# Nanobody recognition of a YjjG family nucleotidase

The target was a noncanonical pyrimidine nucleotidase of the YjjG family from Butyrivibrio, or possibly one domain of it. Its binding site combined helices and loops, with charged side chains set around small nonpolar patches.

Target sequence: MSKYKYLLFDIDDTLINFEKSFHNCAAKVLELGGCEITGRNVRRFKELNDIVWFSSGLEDIYEPYIKENYHRLYHKYVEDSLDKAINEFGLKGNYDDLMTCFNHSLGEEAHVNENAVKVLNILKDKYTLAVATNGLTIIQPYKLTKLPKVFDKIFISEEMNCMKPYPEYFKYITGYFNCQPEECLMIGDSLVNDIGGAGNSGIDSCYYNPGYLKKKAEIQPVYEIHDFVELLDIV

Starting nanobody (VHH) sequence: QVQLQESGGGLVQAGGSLRLSCKASGIIFRLFDMTWYRQAPGKERELVALIMTGGTAFTVDSVKGRFTISRDNVQNTVYLEMNNLKPEDTAVYYCNAEHETTDEQYWGQGTQVTVSS

Computed backbone of the complex, before any changes:
């Protein structure tokens, strides 16, 4: 009935809530490092992470230096974020244990989008479901920990040595499924990476926009939803 | 005037359950992170569980799986469900409210929990 056979989902701020998941992760790292767990300290850790993320340049995905060095810079962002937390909170203990906790707890303690879980359980019987995510192989698989086991494949940018929004990333996916771009729907929250990336590769896009953010004129999704259950009316 | 009023403590046998409550008045409850602490005789006060304004909840490893924190923003109350209680859980339990963005912080008077063998 739907022309789509393959539904591709982003993770962060699509299937899980990144901020709430990070708060859980921060609490685990603070506890392991011997620091008091308070709402203030947890929020401060998130602020430090944001400072490092924005100074990393990773959001400027079309910059040639960023494209060429994306995963190396991503590793550095993760290390610098933990280093800032260690310094600010006086975290104690083995650095490798703190880093392992930081890398794994974000996903293992993730705050899932419950409506996404419901929708995935309905759609798994009609469509091939996959994840399309920019990130590291040591981090991204853990983000599926609390999600239903319904995905045929997780397409991690580091493993593929390419990333959204670049055509190479999406071409790898259609090649993997031996399918046409028209048979795929990309569902995500990033106008540049998910919506723009899919559109430039001939893949229809569904913009998950629960916050009713304004779209850029040059990046127009095929569909827009504000609650994940609305996806059931599209596919 | 701000008040945090704990209740629900008492004496219970090991393996038993208690539900602590902390009712807040005089604050805009939904803007405060709520925390349960406990202090055993001769020991320093330690964190037990935190629930942030957005509903994110955390419990320390020593009580994970046994204790659950929750909040009711209509009743201005935070709860601690304590199951499978152990003698080492014996302590005075304190409710704490800390404003999410300012230095505003309040403490309850505490409620005694005693777990007998």
């Amino acid at each position: 009935m739907s022309k789509y056979k393959y539904l591709l989902f982003d993770i962060d701020d699509t299937l899980i809530n990144f901020e709430k998941s990070f708060h859980n992760c921060a609490a685990k790292v603070l506890e392991l490092g011997g620091c008091e767990i308070t709402g203030r300290n947890v929020r401060r850790f998130k602020e430090l992470n944001d400072i490092v993320w924005f100074s990393s340049g990773l959001e400027d995905i079309y910059e040639p230096y960023i494209k060429e060095n994306y995963h190396r810079l991503y590793h550095k962002y993760v290390e610098d974020s933990l280093d800032k937390a260690i310094n600010e909170f006086g975290l104690k203990g083995n650095y490798d244990d703190l880093m392992t906790c930081f890398n794994h707890s974000l996903g293992e303690e993730a705050h899932v989008n419950e409506n996404a879980v419901k929708v995935l359980n309905i759609l798994k019987d009609k469509y091939t479901l996959a994840v399309a995510t920019n990130g590291l192989t040591i981090i991204q698989p853990y983000k599926l920990t609390k999600l239903p086991k319904v995905f045929d494949k997780i397409f991690i940018s580091e493993e593929m040595n390419c990333m959204k929004p670049y055509p190479e990333y999406f071409k790898y996916i259609t090649g993997y499924f031996n399918c046409q771009p028209e048979e795929c729907l990309m569902i995500g929250d990033s106008l540049v990476n998910d919506i723009g990336g899919a559109g430039n590769s001939g893949i229809d896009s569904c913009y998950y926009n629960p916050g009713y953010l304004k779209k850029k004129a040059e990046i127009q999704p095929v569909y827009e939803i504000h609650d994940f259950v609305e996806l059931l009316d599209i596919v | 005037q701000v008040q945090l009023q704990e209740s629900g403590g008492g004496l219970v046998q090991a393996g038993g359950s208690l539900r602590l409550s902390c009712k807040a008045s005089g604050i805009i409850f939904r803007l405060f992170d709520m925390t349960w602490y406990r202090q055993a005789p001769g020991k320093e006060r330690e964190l037990v569980a935190l629930i942030m304004t957005g509903g994110t909840a955390f419990t320390v490893d020593s009580v994970k799986g046994r204790f659950t924190i929750s909040r009711d923003n209509v009743q201005n109350t935070v709860y601690l469900e304590m199951n499978n209680l152990k003698p080492e859980d014996t302590a005075v339990y304190y409710c704490n409210a800390e404003h999410e963005t300012t230095d505003e912080q309040y403490w309850g008077q505490g409620t005694q929990v005693t777990v007998s063998s």

Residues are numbered sequentially along each chain, without an antibody numbering scheme. All structures and binding outcomes described here were computed, and none was measured.

One side of the site was a helix carrying target Lys20, His23, Asn24, Ala27, Lys28 and Glu31. A loop containing Glu36, Ile37 and Thr38 led into a helical stretch bearing Gly39, Arg40, Val42 and Arg43. Of the nanobody's binding loops, CDR2 lay across the site, while CDR1 and CDR3 faced the arginines.

## CDR2 beside target Lys20 and His23

G54N with T56V appeared to improve predicted binding over the starting design. Binder Gly54 had offered only a backbone hydrogen bond to target Lys20. Asn54 kept it, rested against the lysine and added a hydrogen bond to target His23. Binder Thr56 had merely grazed this helix, whereas Val56, with a methyl in place of the hydroxyl, settled against Lys20 and His23.

Elsewhere, binder Tyr37 and Leu50 gained packing with target Glu36 and Ile37, respectively. Either swap could have supplied the benefit, and both were carried forward.

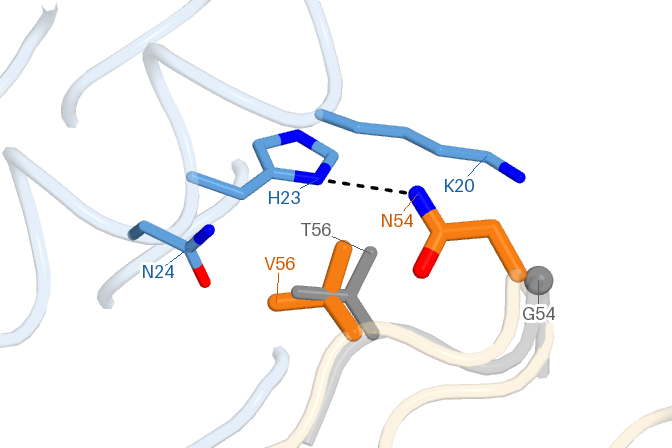
G54N and T56V near target Lys20, His23 and Asn24, with old side chains in gray, new ones in orange and target residues in blue. The close-ups each come from a single predicted structure, whose polar contacts are dashed; the text follows the consensus of the predictions, so the two can differ.

In the next mutant, V56N with E100W lowered predicted binding sharply. Asn56 formed hydrogen bonds to target Asn24 and the Lys20 backbone but gave up valine's contact with His23. In CDR3, binder Glu100 had made a salt bridge to target Arg43, while Trp100 only lay against it. The hydrogen bond from binder Tyr37 to target Glu36 also disappeared. The new polar contacts apparently could not repay these losses, and neither swap was kept.

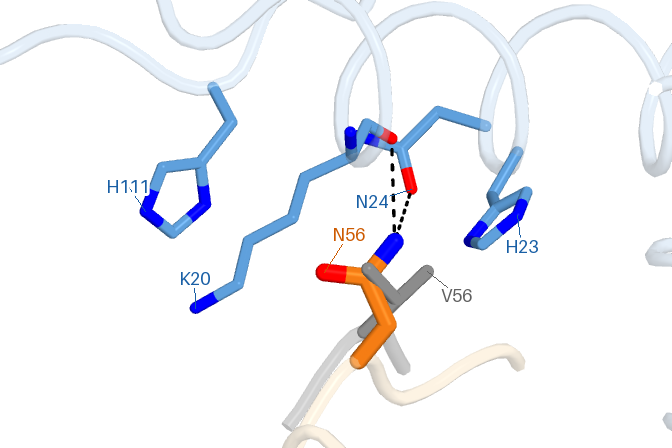
V56N beside target Lys20, His23, Asn24 and His111.

## Around target Arg40 and Arg43

The binder bearing A57K and E100W was predicted to underperform the best design so far. Binder position 57 only brushed target Asn24, whether as alanine or lysine. Trp100 again traded the Arg43 salt bridge for packing, and binder Tyr37 and Leu50 lost some contact. The missing charge pair was a plausible cause in both E100W mutants, although that swap was never tested alone.

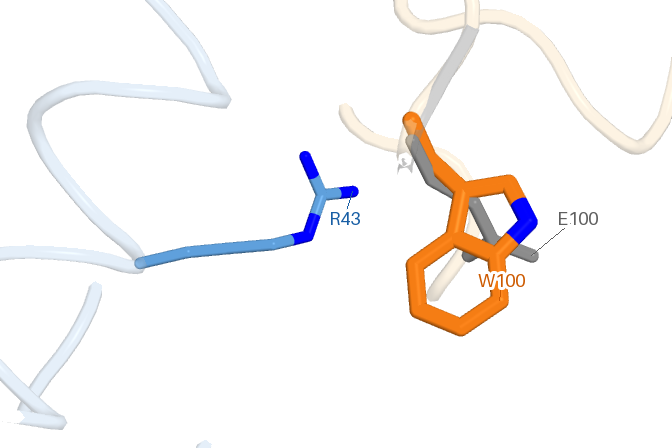
E100W beside target Arg43.

E98Y weakened modelled binding to the target. Glu98 in the binder's CDR3 had formed a salt bridge with target Arg40. Tyrosine could lean on the arginine but offered no opposite charge, and packing by binder Tyr37 and Leu50 again diminished. As a single swap, this gave more direct evidence that an acid suited the position better than an aromatic ring.

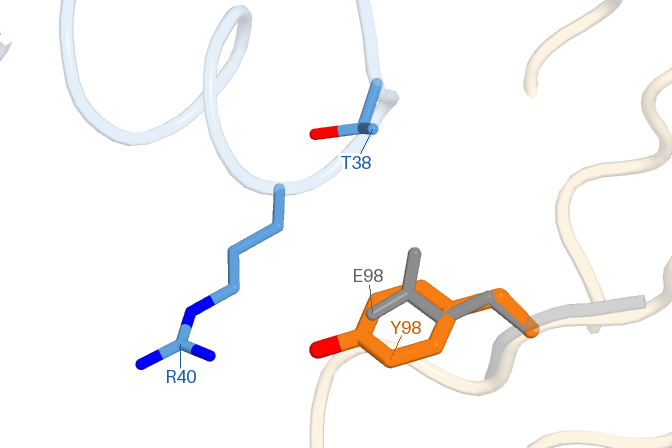
E98Y near target Thr38 and Arg40.

D33Y appeared to impair binding in the prediction. Binder Asp33, in CDR1, had paired with the charge of target Arg43, whereas Tyr33 spread over Gly39, Arg40 and Arg43. Binder Met52 lost its contact with Arg43, and Tyr37 its hydrogen bond to target Glu36. Broader coverage seemed a poor exchange for a compact salt bridge, and none of the swaps around the arginines was retained.

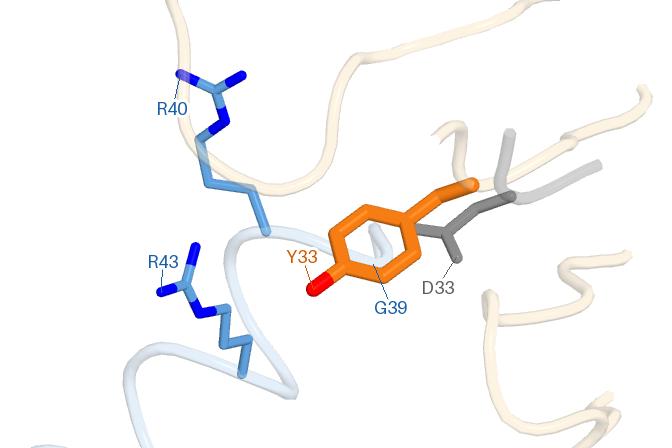
D33Y near target Gly39, Arg40 and Arg43.

## The middle of the site and its flanks

Here L50F with M52R lowered predicted binding greatly, and the mutant could not be placed reliably on the target. In the best design so far, binder Leu50 had covered target Ile37, Thr38 and Gly39, while Met52 lay among His23, Gly39, Val42 and Arg43. A rigid ring may have fitted poorly, and a new arginine may have been repelled by Arg43, but without a dependable structure these remained inferences.

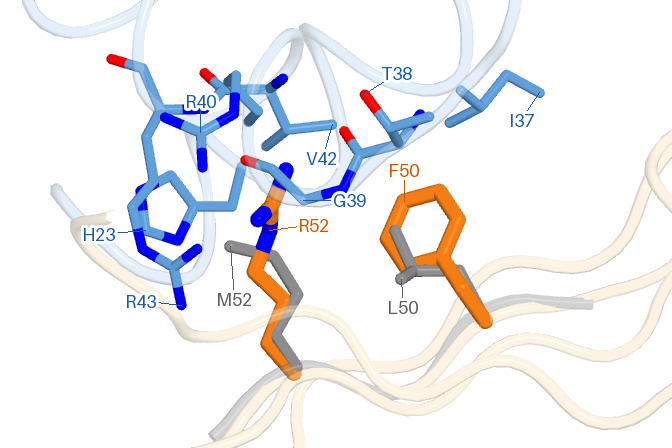
L50F and M52R superimposed on the earlier design's pose, with target His23, Ile37, Thr38, Gly39, Arg40, Val42 and Arg43.

The binder bearing F58E and E98W fell far short of the best design so far in predicted binding, and its placement was also uncertain. Binder Phe58 had rested on target Ala27, Lys28, Glu31 and Ile37. Glutamate would have removed that aromatic surface and brought a negative charge near Glu31, while Trp98 could not preserve the salt bridge to target Arg40. Either change might have been costly.

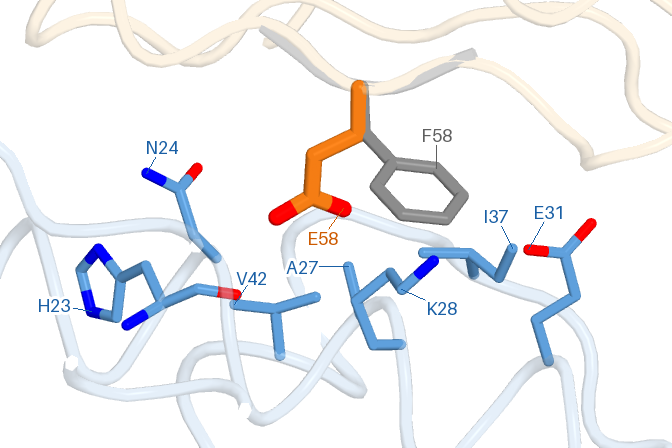
F58E superimposed on the earlier design's pose, among target residues including Ala27, Lys28, Glu31 and Ile37.

D33E with V56L severely weakened computed binding, leaving no trustworthy bound arrangement. Each swap preserved the chemistry but added a carbon. Binder Asp33 had already reached target Arg43, and Val56 already met Lys20 and His23, so extra length may have spoiled the fit at one or both positions.

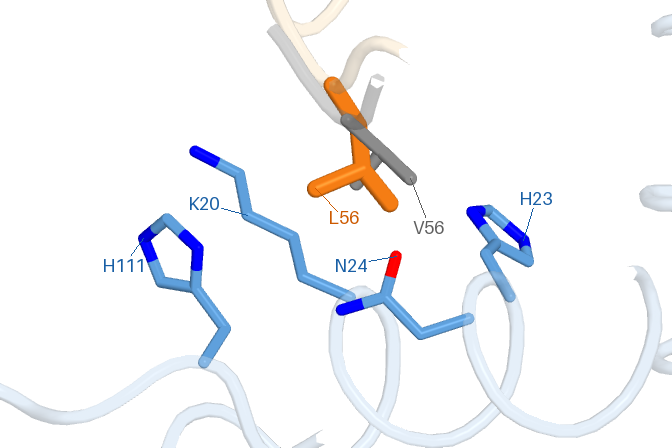
V56L near target Lys20, His23, Asn24 and His111.

L50F with D103T appeared to impair modelled binding. Phe50 still touched target Ile37 and Thr38 but lost leucine's contact with Gly39, and binder Tyr37 no longer packed against target Glu36. Binder position 103 made only glancing contact with target Arg40 before and after. The contacts pointed toward a poorer fit at position 50, although removing an acid near Arg40 could also have mattered. The best design so far still carried only G54N and T56V.

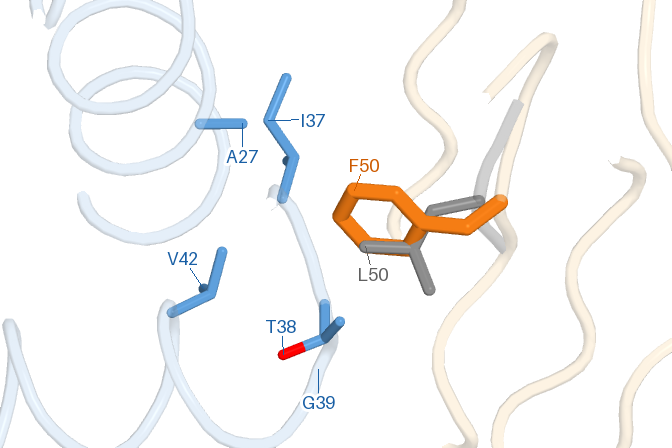
L50F near target Ala27, Ile37, Thr38, Gly39 and Val42.

Here F58Y raised predicted binding. Tyr58 preserved the ring's packing against target Ala27, Lys28 and Ile37 and turned the contact with Glu31 into a hydrogen bond. Because only a hydroxyl had been added, that bond was the likely source of the gain. The ring suited the nonpolar patch, and its polar tip suited the acid at the edge. The swap was carried forward.

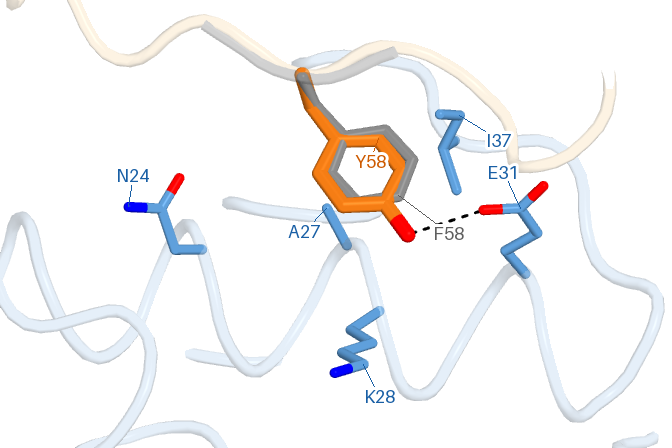
F58Y near target Asn24, Ala27, Lys28, Glu31 and Ile37.

## The periphery and the polar contacts of CDR2

The binder bearing T102N and Q105N was predicted to perform about like the best design so far. Binder position 102 reached target Arg40 through a backbone hydrogen bond, which survived the change of side chain. Position 105, also in CDR3, had no lasting target contact in either form. The interface was essentially unaltered, and the pair was not adopted.

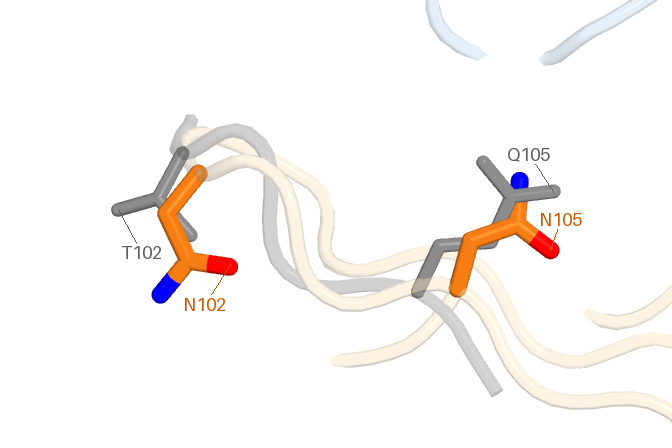
T102N and Q105N, with no target residue near enough to be drawn.

N54G with Y58F, which restored the starting residues at both positions, weakened predicted binding. Gly54 retained the backbone hydrogen bond to target Lys20 but lost the packing there and the bond to His23. Phe58 lost the hydrogen bond to target Glu31 and the contact with Lys28, while binder Val60 also parted from Glu31. This agreed with the benefit of Tyr58 without isolating the share of Asn54. Both residues stayed.

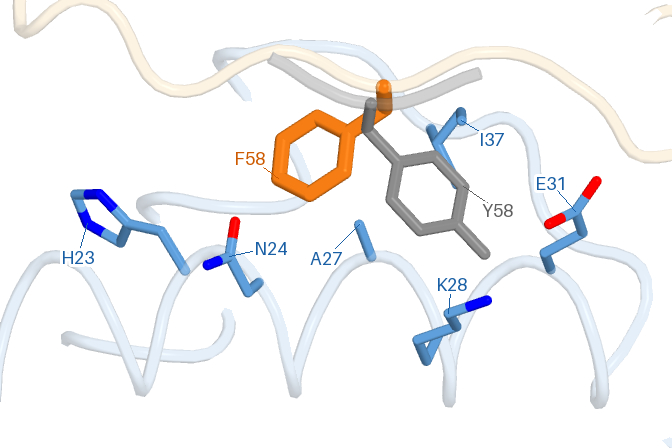
Y58F near target His23, Asn24, Ala27, Lys28, Glu31 and Ile37.

N54D with Q105H appeared to impair computed binding and was not kept. Asp54 made the same kinds of contact with target Lys20 and His23 as asparagine had, and His105, like glutamine, made no steady contact. The contacts therefore did not explain the decline. One possibility was the greater cost of stripping water from a charged side chain at position 54.

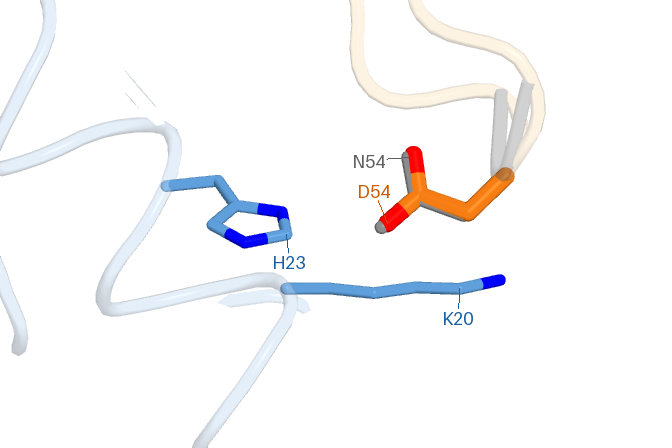
N54D beside target Lys20 and His23.

Here I28T with Q105N raised predicted binding, and both swaps were kept. Neither binder position 28, in CDR1, nor position 105 engaged the target consistently before or after. A salt bridge from binder Asp103 to target Arg40, a marginal contact in an earlier comparison, was lost, so the contacts offered no reason for the gain. Q105N had made little difference alongside T102N, which hinted at a role for I28T without establishing it.

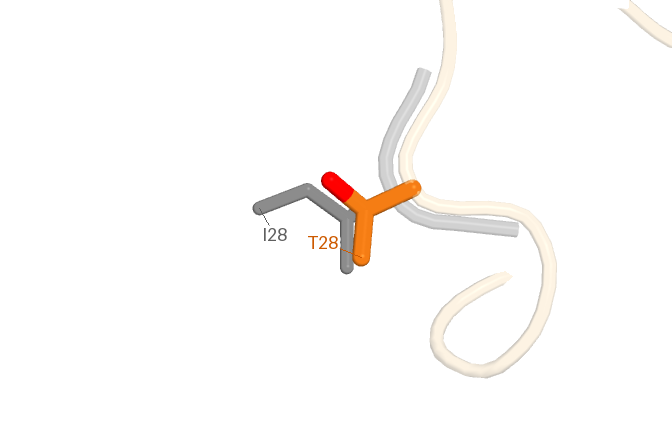
I28T, with no target residue near enough to be drawn.

## The interface as a whole

The best design overall combined I28T, G54N, T56V, F58Y and Q105N. It was predicted to bind far better than the starting nanobody, and its interface was modelled with confidence.

Final sequence: QVQLQESGGGLVQAGGSLRLSCKASGITFRLFDMTWYRQAPGKERELVALIMTNGVAYTVDSVKGRFTISRDNVQNTVYLEMNNLKPEDTAVYYCNAEHETTDENYWGQGTQVTVSS

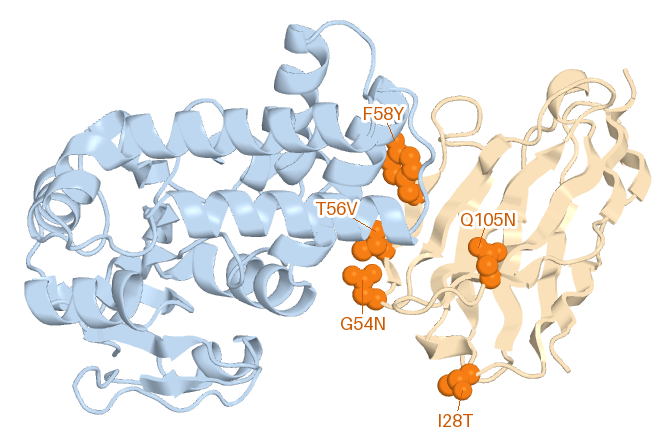
The final complex, with the target in pale blue, the binder in pale orange and side chains that differ from the start as orange spheres.

The predictions favored a closely fitted CDR2 with hydrogen bonds at its edges. The clearest gain came from binder Tyr58, which supplied a ring for target Ala27, Lys28 and Ile37 and a hydroxyl for Glu31. Neutral Asn54 and compact Val56 were favored as a pair against target Lys20 and His23, while nonpolar Leu50 and Met52 covered the middle of the site. The target's arginines were best served by acids, with binder Asp33 and Glu100 facing Arg43 and Glu98 facing Arg40. Away from the interface, Thr28 and Asn105 were favored together for reasons that remained unclear.

The predictions argued against replacing those acids with aromatic residues, even where the rings found new packing. On the less certain evidence of paired swaps, they also disfavored extra bulk at binder positions 33, 50 and 56, a polar amide at 56, and new charges at 52, 54 and 58.